# A minibinder against a Clostridium phosphoesterase

The target is a phosphoesterase from Clostridium, possibly a single domain of the full protein. Its site for this binder consists of two stretches of β-strand near the C-terminus and the adjoining loops, with a mix of hydrophobic and charged side chains. All structures and binding outcomes here are computed predictions; none comes from an experiment.

Target sequence: MLVGILSDTHRNKVNMDKAIEKIKKCDLVFHLGDNYEDIDYIKRIYKGKIIGVCGNCDTTKKLSKEAVYKLKGHTIFLTHGDCYRVKLNTFNLKYRAMEIGANIVLYGHSHMSFIEKDGDILFINPGSVGEPIDRNPSIAIMEINENNIECKIISI

Starting binder: MERIIRFIRRTLREEGYDFRVRIDREGRPEVFLFNKKGELVFFRLKPFDSFEEYKDYFLERLRRAQ

Folding the sequences together gives this model.
Amino acid sequence: MLVGILSDTHRNKVNMDKAIEKIKKCDLVFHLGDNYEDIDYIKRIYKGKIIGVCGNCDTTKKLSKEAVYKLKGHTIFLTHGDCYRVKLNTFNLKYRAMEIGANIVLYGHSHMSFIEKDGDILFINPGSVGEPIDRNPSIAIMEINENNIECKIISI
Amino acid sequence: MERIIRFIRRTLREEGYDFRVRIDREGRPEVFLFNKKGELVFFRLKPFDSFEEYKDYFLERLRRAQ
């Protein structure tokens, strides 16, 4: 199963168009906030399933700031990450993931791409589509099945 | 398992990757590397009975990481 992961799109239509070209074949897309409304822009072209959470720049009260998804025998915790101070480290995020029983954590907010495993939990930050801190905007592509996980940060 | 871990580390070192290899609690090798474009990649290897099959599987996964 092919999963697209993007975050911090910040209404940047040019970079979102590049990201859409990379996710066209994904069976599922996660959008991790900033800004949740950018999902409507992405749906212009991408017709697959998109699941989103709100970030710190999103003001709507109607949408969740975090979600838990079970997929192919994995428990995936989705958050923008602002509530867990992810710009400092993943410590608070790890404790929340342990409470949930998640083995995969998808987060954003720092605008810095990251893949790391701490204990049995895989942490993935796709970086920022709209406002990268490093030189390249990025997304993550994950291939997942019952027994395996692959993930790659892709420059766009 | 020890034999495949040594092969993985030797291959990645000889090819000049910036990498880490760890083992999960089920004994599966997990590879973190920066590919030749500088992009971060993670993959976990499933076990094989044959060392040669395991080696070929790892090399294919490494090729796809580019």

The binder has 66 residues, forming a helix, three strands and a second helix. Its third strand pairs backbone to backbone with target Ile149, Cys151 and Ile153, while its first two strands face target residues 115 to 120. Substitutions always refer to the binder. Each variant is built on, and compared with, the running best, initially the starting design.

## The paired strand and its surroundings

The first variant is p.Arg22Asn + p.Val41Phe + p.Arg61Asn. Arg22, in the first strand, hydrogen-bonds to the backbone of target Lys117 and Gly119. Val41, in the third, rests against target Lys152, and Arg61, in the second helix, forms a salt bridge with target Glu150. Predicted affinity falls steeply, and the complex cannot be modelled reliably. Shortened arginines or crowding by phenylalanine could be responsible, but the effects cannot be separated.

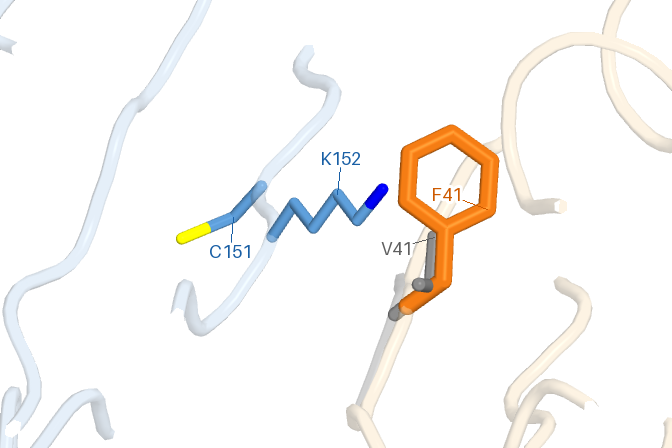
Close-up of p.Val41Phe near target Cys151 and Lys152, with the old side chain gray, the new one orange and target residues blue. Only one of the repeated predictions is pictured each time, with dashes for its possible hydrogen bonds; only those that persist from model to model count as bonds in the text.

Next comes p.Asn35Trp + p.Gln66Asp. Asn35, in the second strand, grazes target Lys152, and the backbone of terminal Gln66 hydrogen-bonds to that lysine. Again predicted affinity drops sharply, leaving no dependable binding arrangement. Aspartate might seem a natural partner for lysine, but any benefit is invisible in this combination.

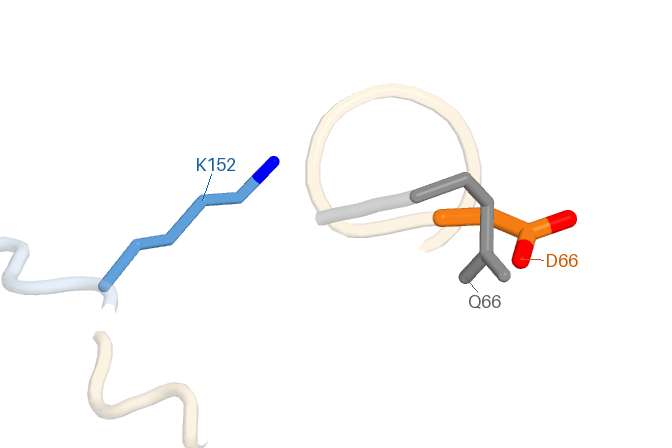
Close-up of p.Gln66Asp beside target Lys152.

In p.Glu30Phe + p.Glu39Arg + p.Leu45His, Glu30 of the second strand and Glu39 of the third start out salt-bridged to target Lys117 and Lys152, respectively. Leu45, in a loop, has no lasting contact. The result is a large fall in predicted affinity and an uncertain placement. Removing both acids and putting a positive charge near Lys152 plausibly spoils the charge match.

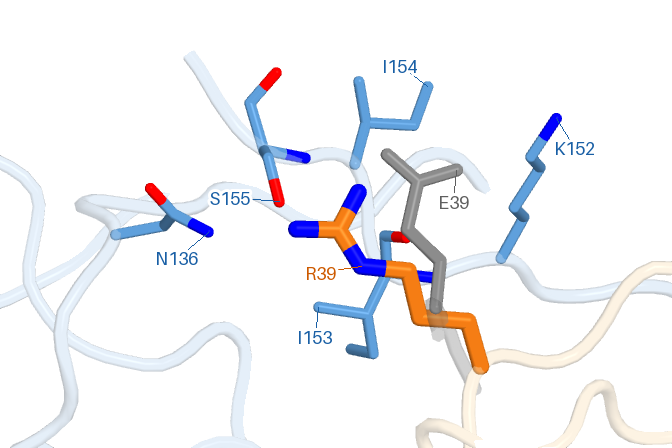
The p.Glu39Arg substitution, overlaid on the earlier design's pose, near target Lys152, Ile153, Ile154 and Ser155.

The single substitution p.Arg44Gln alters the end of the third strand. Arg44 bonds through its backbone to target Asn148 and Ile149, with its positive charge close to target Lys117. Predicted affinity rises, and this becomes the running best. Gln44 keeps the pairing with Ile149, adds a side-chain hydrogen bond to that residue's backbone and lies against Asn148. Relief of charge repulsion probably helps, enough to outweigh losses elsewhere that include the bridge from binder Glu39 to target Lys152.

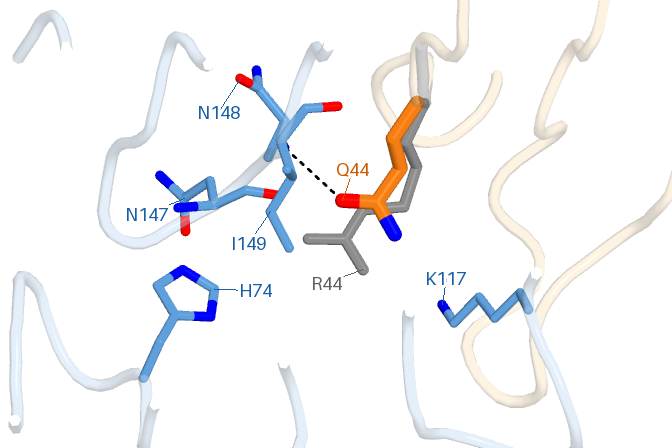
Close-up of p.Arg44Gln with target Lys117, Asn148 and Ile149.

With Gln44 in place, p.Arg22Gln + p.Leu40Pro revisits the arginine that reaches target Lys117 and Gly119. It also changes a third-strand leucine that contacts target Phe114, Ile115 and Ile153. Predicted affinity holds steady, so neither is kept. Gln22 only brushes Lys117, and Pro40 loses Phe114 but retains both isoleucines and the backbone bond to Ile153. Proline can still accept a hydrogen bond through its carbonyl, which may explain this tolerance.

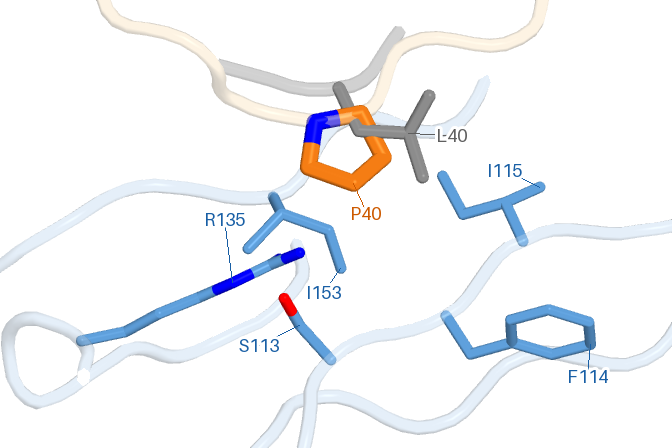
Close-up of p.Leu40Pro with target Phe114, Ile115 and Ile153.

## The surface around target Ile115

Binder Phe32, in the second strand, lies across target Ile115, Glu116 and Lys117. Under p.Phe32Leu, predicted affinity is essentially unchanged. The smaller leucine reaches only Ile115, suggesting that the ring's wider coverage is dispensable.

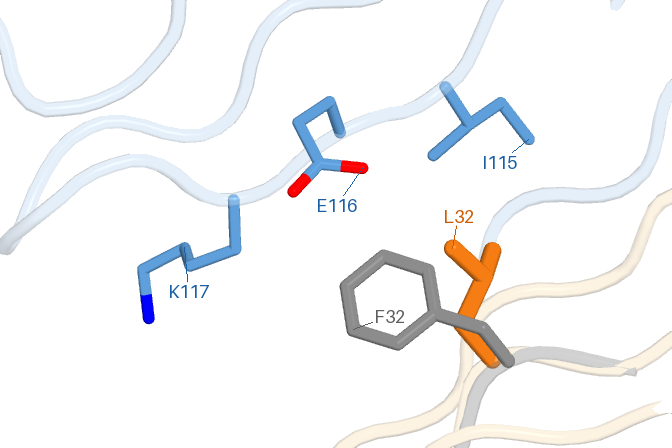
Close-up of p.Phe32Leu with target Ile115, Glu116 and Lys117.

Adding a hydroxyl to the same ring gives p.Phe32Tyr. Predicted affinity again stays level, and Phe32 remains. Tyrosine contacts target Ile115 and Glu116 and hydrogen-bonds to the Lys117 backbone. Meanwhile, binder Arg22 trades its contacts with target Lys117 and Gly119 for a bridge to Glu116, and binder Phe42 loses target Ile149. Gains and losses may simply cancel.

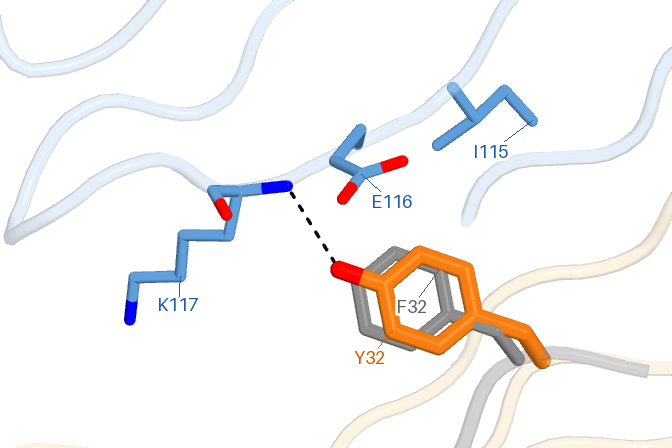
Close-up of p.Phe32Tyr with target Ile115, Glu116 and Lys117.

## The charged rim and the residues it encloses

At the binder's C-terminus, p.Arg64Gln + p.Gln66Ile replaces a helix arginine bridging target Glu143 and Glu150, along with a glutamine that now just skims target Lys152. Predicted affinity neither rises nor falls appreciably, and the variant is set aside. Gln64 makes no persistent contact, while Ile66 stays marginal. Arg64's bridges apparently contribute little, perhaps because water competes for them.

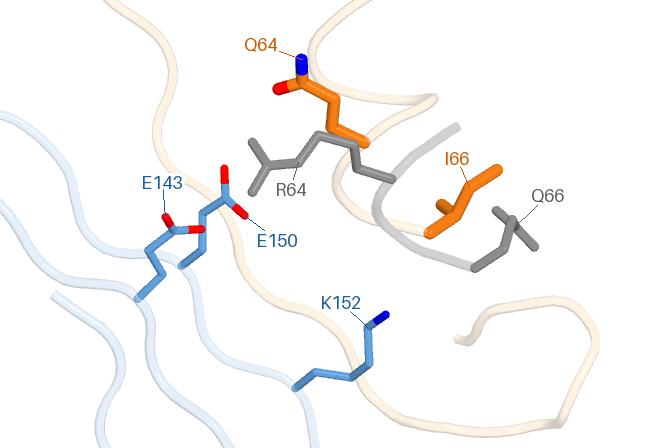
Close-up of p.Arg64Gln + p.Gln66Ile with target Glu143, Glu150 and Lys152.

The variant p.Arg28Leu + p.Phe42Leu + p.Arg64Leu changes that arginine along with Arg28, which bonds from the second strand to the backbone of target Asn147. Phe42, midway along the paired strand, nestles against target Ile115, Leu122 and Ile149. Predicted affinity plunges, and no trustworthy complex emerges. Since Arg64 has already proved replaceable, poorer filling of the hydrophobic patch at position 42 is a reasonable, untested suspicion.

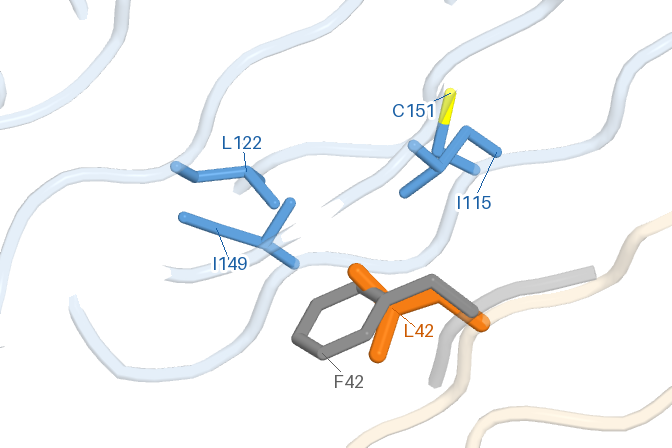
Close-up of p.Phe42Leu with target Ile115, Leu122, Ile149 and Cys151.

With p.Asn35Asp, an acid replaces the amide that lightly touches target Lys152. Predicted affinity falls. Asp35 forms no stable contact, and binder Ala65 loses its backbone bond to Lys152, while binder Arg22 lets go of target Lys117 and Gly119. These shifts suggest an indirect effect, and a nearby opposite charge evidently guarantees no salt bridge.

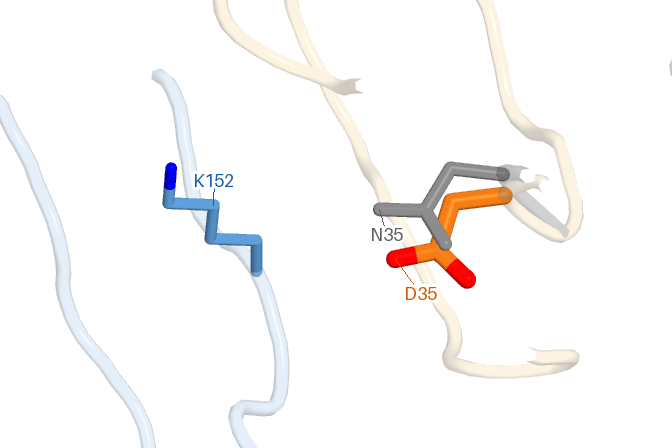
Close-up of p.Asn35Asp beside target Lys152.

Both arginines changed in p.Arg20Tyr + p.Arg61Thr form salt bridges: Arg20 from the first strand to target Glu116, and Arg61 to target Glu150. This variant also lowers predicted affinity. Tyr20 has no sustained contact and Thr61 scarcely reaches Glu150, so at least one of these charge pairs probably matters.

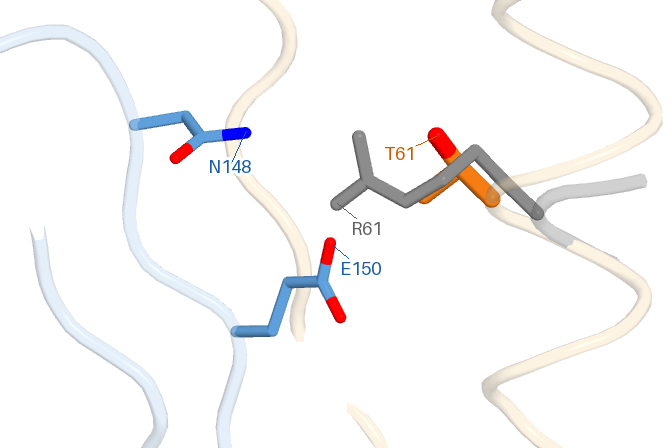
Close-up of p.Arg61Thr with target Asn148 and Glu150.

Next is p.Arg25His + p.Glu30Asp + p.Phe43Lys. Loop residue Arg25 bridges to target Asp120, Glu30 bridges to target Lys117, and third-strand Phe43 leans on target Glu150. Predicted affinity falls a long way, with the binder's position unresolved. Histidine is mostly uncharged, aspartate has less reach than glutamate, and lysine gives up the aromatic surface; any of these could contribute. The running best still carries only p.Arg44Gln.

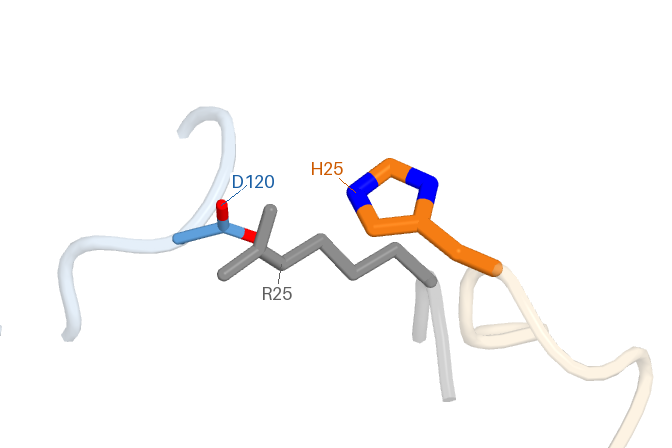
The p.Arg25His substitution, overlaid on the earlier design's pose, beside target Asp120.

## The loops and the second helix

None of the residues replaced in p.Glu2Arg + p.Lys46Pro + p.Tyr57Trp touches the target consistently in the running best. They sit in the first helix, the loop after the paired strand and the second helix, respectively. Predicted affinity rises, and all three are carried forward. Trp57 rests on target Glu150, Pro46 brushes target Asn148, and Arg2 makes no contact. Binder Glu39 also regains its bridge to target Lys152. A larger ring or a stiffer loop could help, though neither is tested alone.

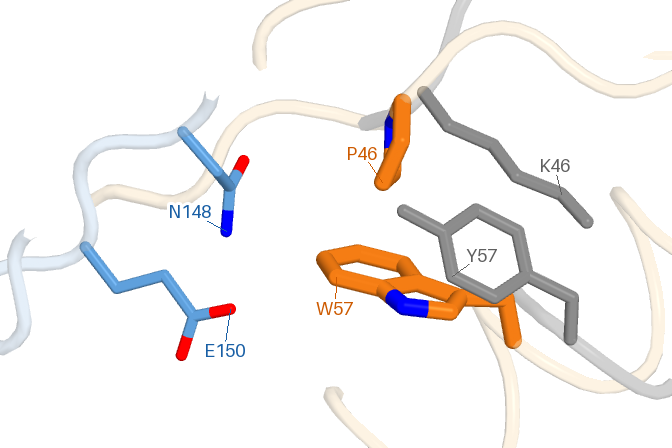
Close-up of p.Tyr57Trp and p.Lys46Pro with target Asn148 and Glu150.

Next to the new proline, p.Leu45Ala trims a loop residue with no regular target partner. Predicted affinity shows no real change, so Leu45 stays. Alanine makes only glancing contact with target Asn147 and Asn148. Binder Gln44 and Pro46 engage Asn148 more, without evident benefit.

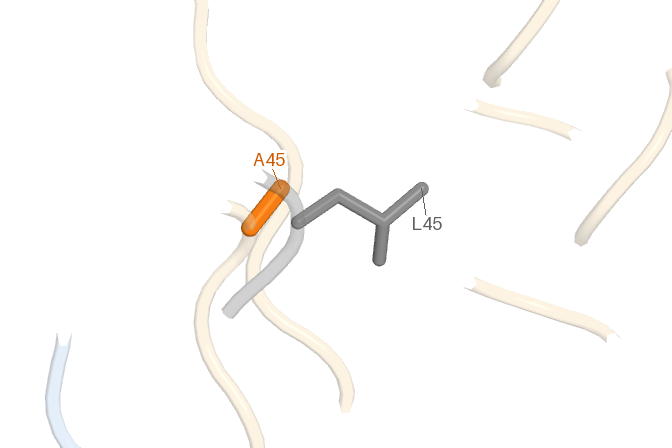
Close-up of p.Leu45Ala, with no target residue near enough to draw.

In p.Asp18Pro + p.Phe51Tyr + p.Gln66Asn, loop residue Asp18 and helix residue Phe51 lack steady contacts, and Gln66 only grazes target Lys152. Predicted affinity rises, making this the running best. The replacements are no more engaged than the originals. However, binder Gln44 and Pro46 settle against target Asn148, and binder Lys37 no longer sits near the like charge of target Lys152. Similar Asn148 contacts brought no gain with Ala45, so the cause remains unclear.

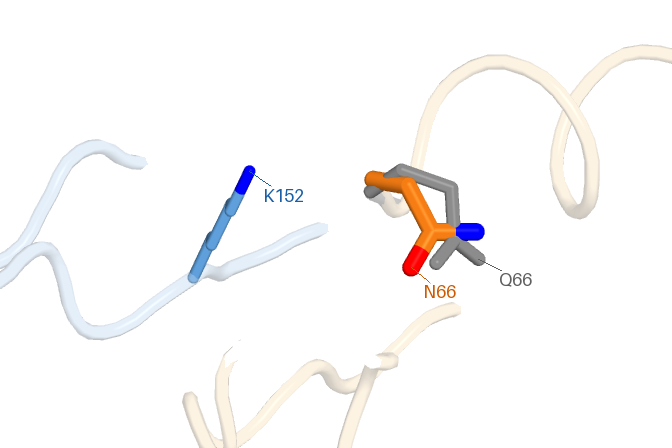
Close-up of p.Gln66Asn beside target Lys152.

## The binder's sheet and its flanks

The variant p.Arg22Tyr + p.Glu39Thr + p.Gln44Ser alters three interface residues. Arg22 contacts target Lys117 and Gly119, Glu39 binds target Lys152 and the Ser155 backbone, and Gln44 meets target Asn148 and Ile149. A large fall in predicted affinity follows. Tyr22 hydrogen-bonds to target Glu116 instead, Thr39 bonds to the backbone of target Ile153, and Ser44 keeps much of glutamine's role. Binder Arg28 also loses target Asn147. The new hydrogen bonds apparently cannot replace what is removed, although no one substitution can be blamed.

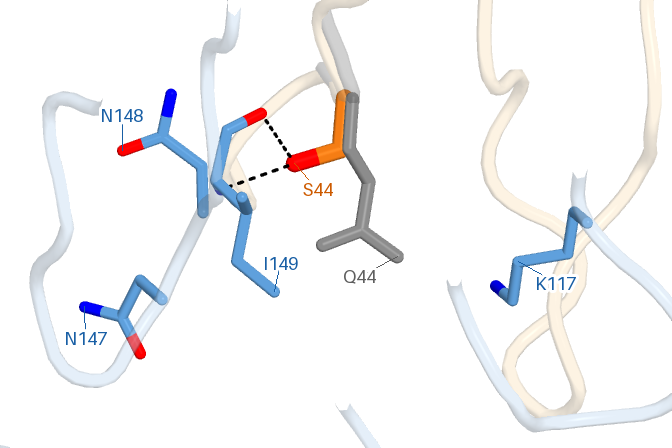
Close-up of p.Gln44Ser with target Lys117, Asn147, Asn148 and Ile149.

Tested alone, p.Arg28Leu replaces the side chain that bonds to the backbone of target Asn147. Predicted affinity is about the same, and Arg28 is retained. Leucine makes no lasting contact, and binder Gln44 and Pro46 withdraw from target Asn148. This edge seems forgiving, which strengthens the suspicion that position 42 caused the earlier triple-leucine loss.

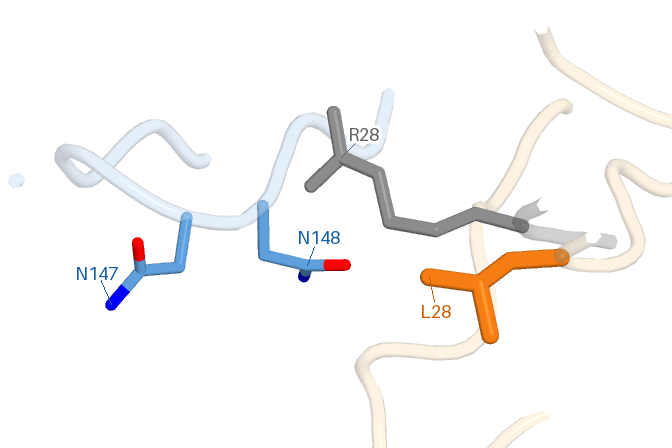
Close-up of p.Arg28Leu with target Asn147 and Asn148.

The pair p.Phe34Thr + p.Lys55Arg changes residues in the second strand and second helix, neither in steady contact with the target. Predicted affinity rises, and both join the running best. The new side chains also lack contacts, and binder Arg64 loses its bridge to target Glu143. The interface does not explain the gain, though threonine's preference for strands might support the fold.

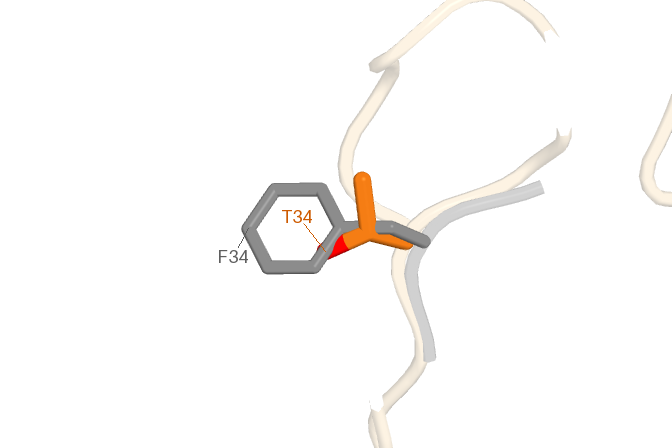
Close-up of p.Phe34Thr, with no target residue near enough to draw.

On this background, p.Leu45Ala again shortens the loop leucine, which still has no stable target partner. Predicted affinity remains level, and the substitution is left out. Ala45 skims target Asn147 and Asn148, binder Gln44 gains a bond to the backbone of target Ile149, and binder Trp57 loses target Glu150, a trade that may balance out.

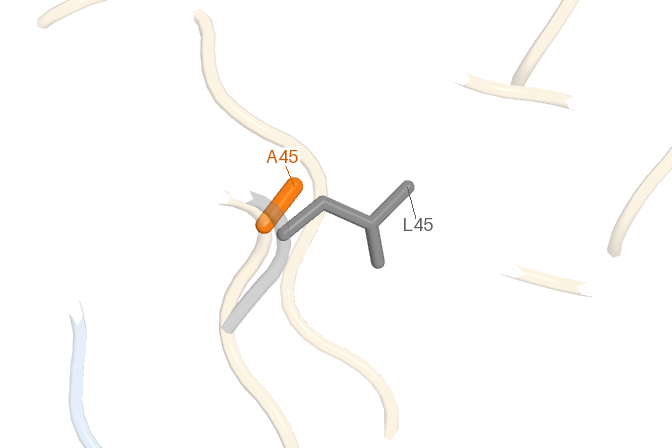
Close-up of p.Leu45Ala on the updated binder, with no target residue near enough to draw.

## The interface as a whole

The best design carries p.Glu2Arg + p.Asp18Pro + p.Phe34Thr + p.Arg44Gln + p.Lys46Pro + p.Phe51Tyr + p.Lys55Arg + p.Tyr57Trp + p.Gln66Asn. Its predicted affinity is far above that of the start, and its interface is modelled with confidence.

Final binder: MRRIIRFIRRTLREEGYPFRVRIDREGRPEVFLTNKKGELVFFQLPPFDSYEEYRDWFLERLRRAN

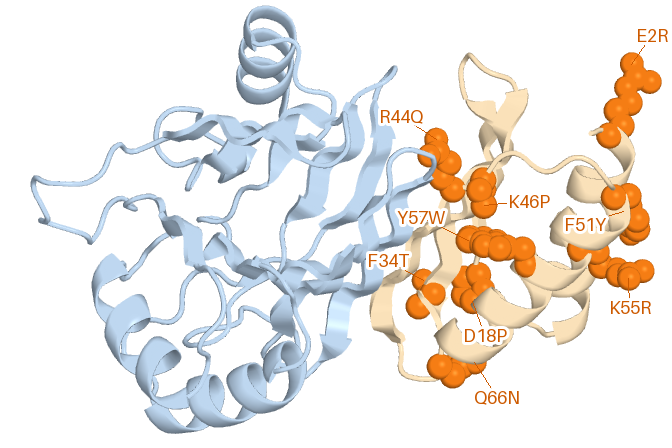
The final complex, with the target pale blue, the binder pale orange and side chains that differ from the start as orange spheres.

The predictions favor a binder strand paired with target Ile149, Cys151 and Ile153 through binder positions 44, 42 and 40. Hydrophobic side chains at binder positions 32, 40 and 42 cover target Ile115 and its neighbors. Position 32 accepts leucine or tyrosine and position 40 tolerates proline, whereas Phe42 seems safest left intact, together with the adjacent Val41 and Phe43.

Around this center, the favored designs match charges: binder Arg20, Arg25 and Arg61 meet target Glu116, Asp120 and Glu150, while binder Glu30 and Glu39 meet target Lys117 and Lys152. That evidence comes from combined substitutions, and the contacts of binder Arg28 and Arg64 appear optional. The clearest isolated preference is neutral, polar glutamine over arginine at position 44. Pro46, Trp57 and several changes away from the target are favored only as parts of groups.

The predictions argue against a positive charge at position 44 beside target Lys117, an aspartate at position 35, and disturbing several charge pairs at once.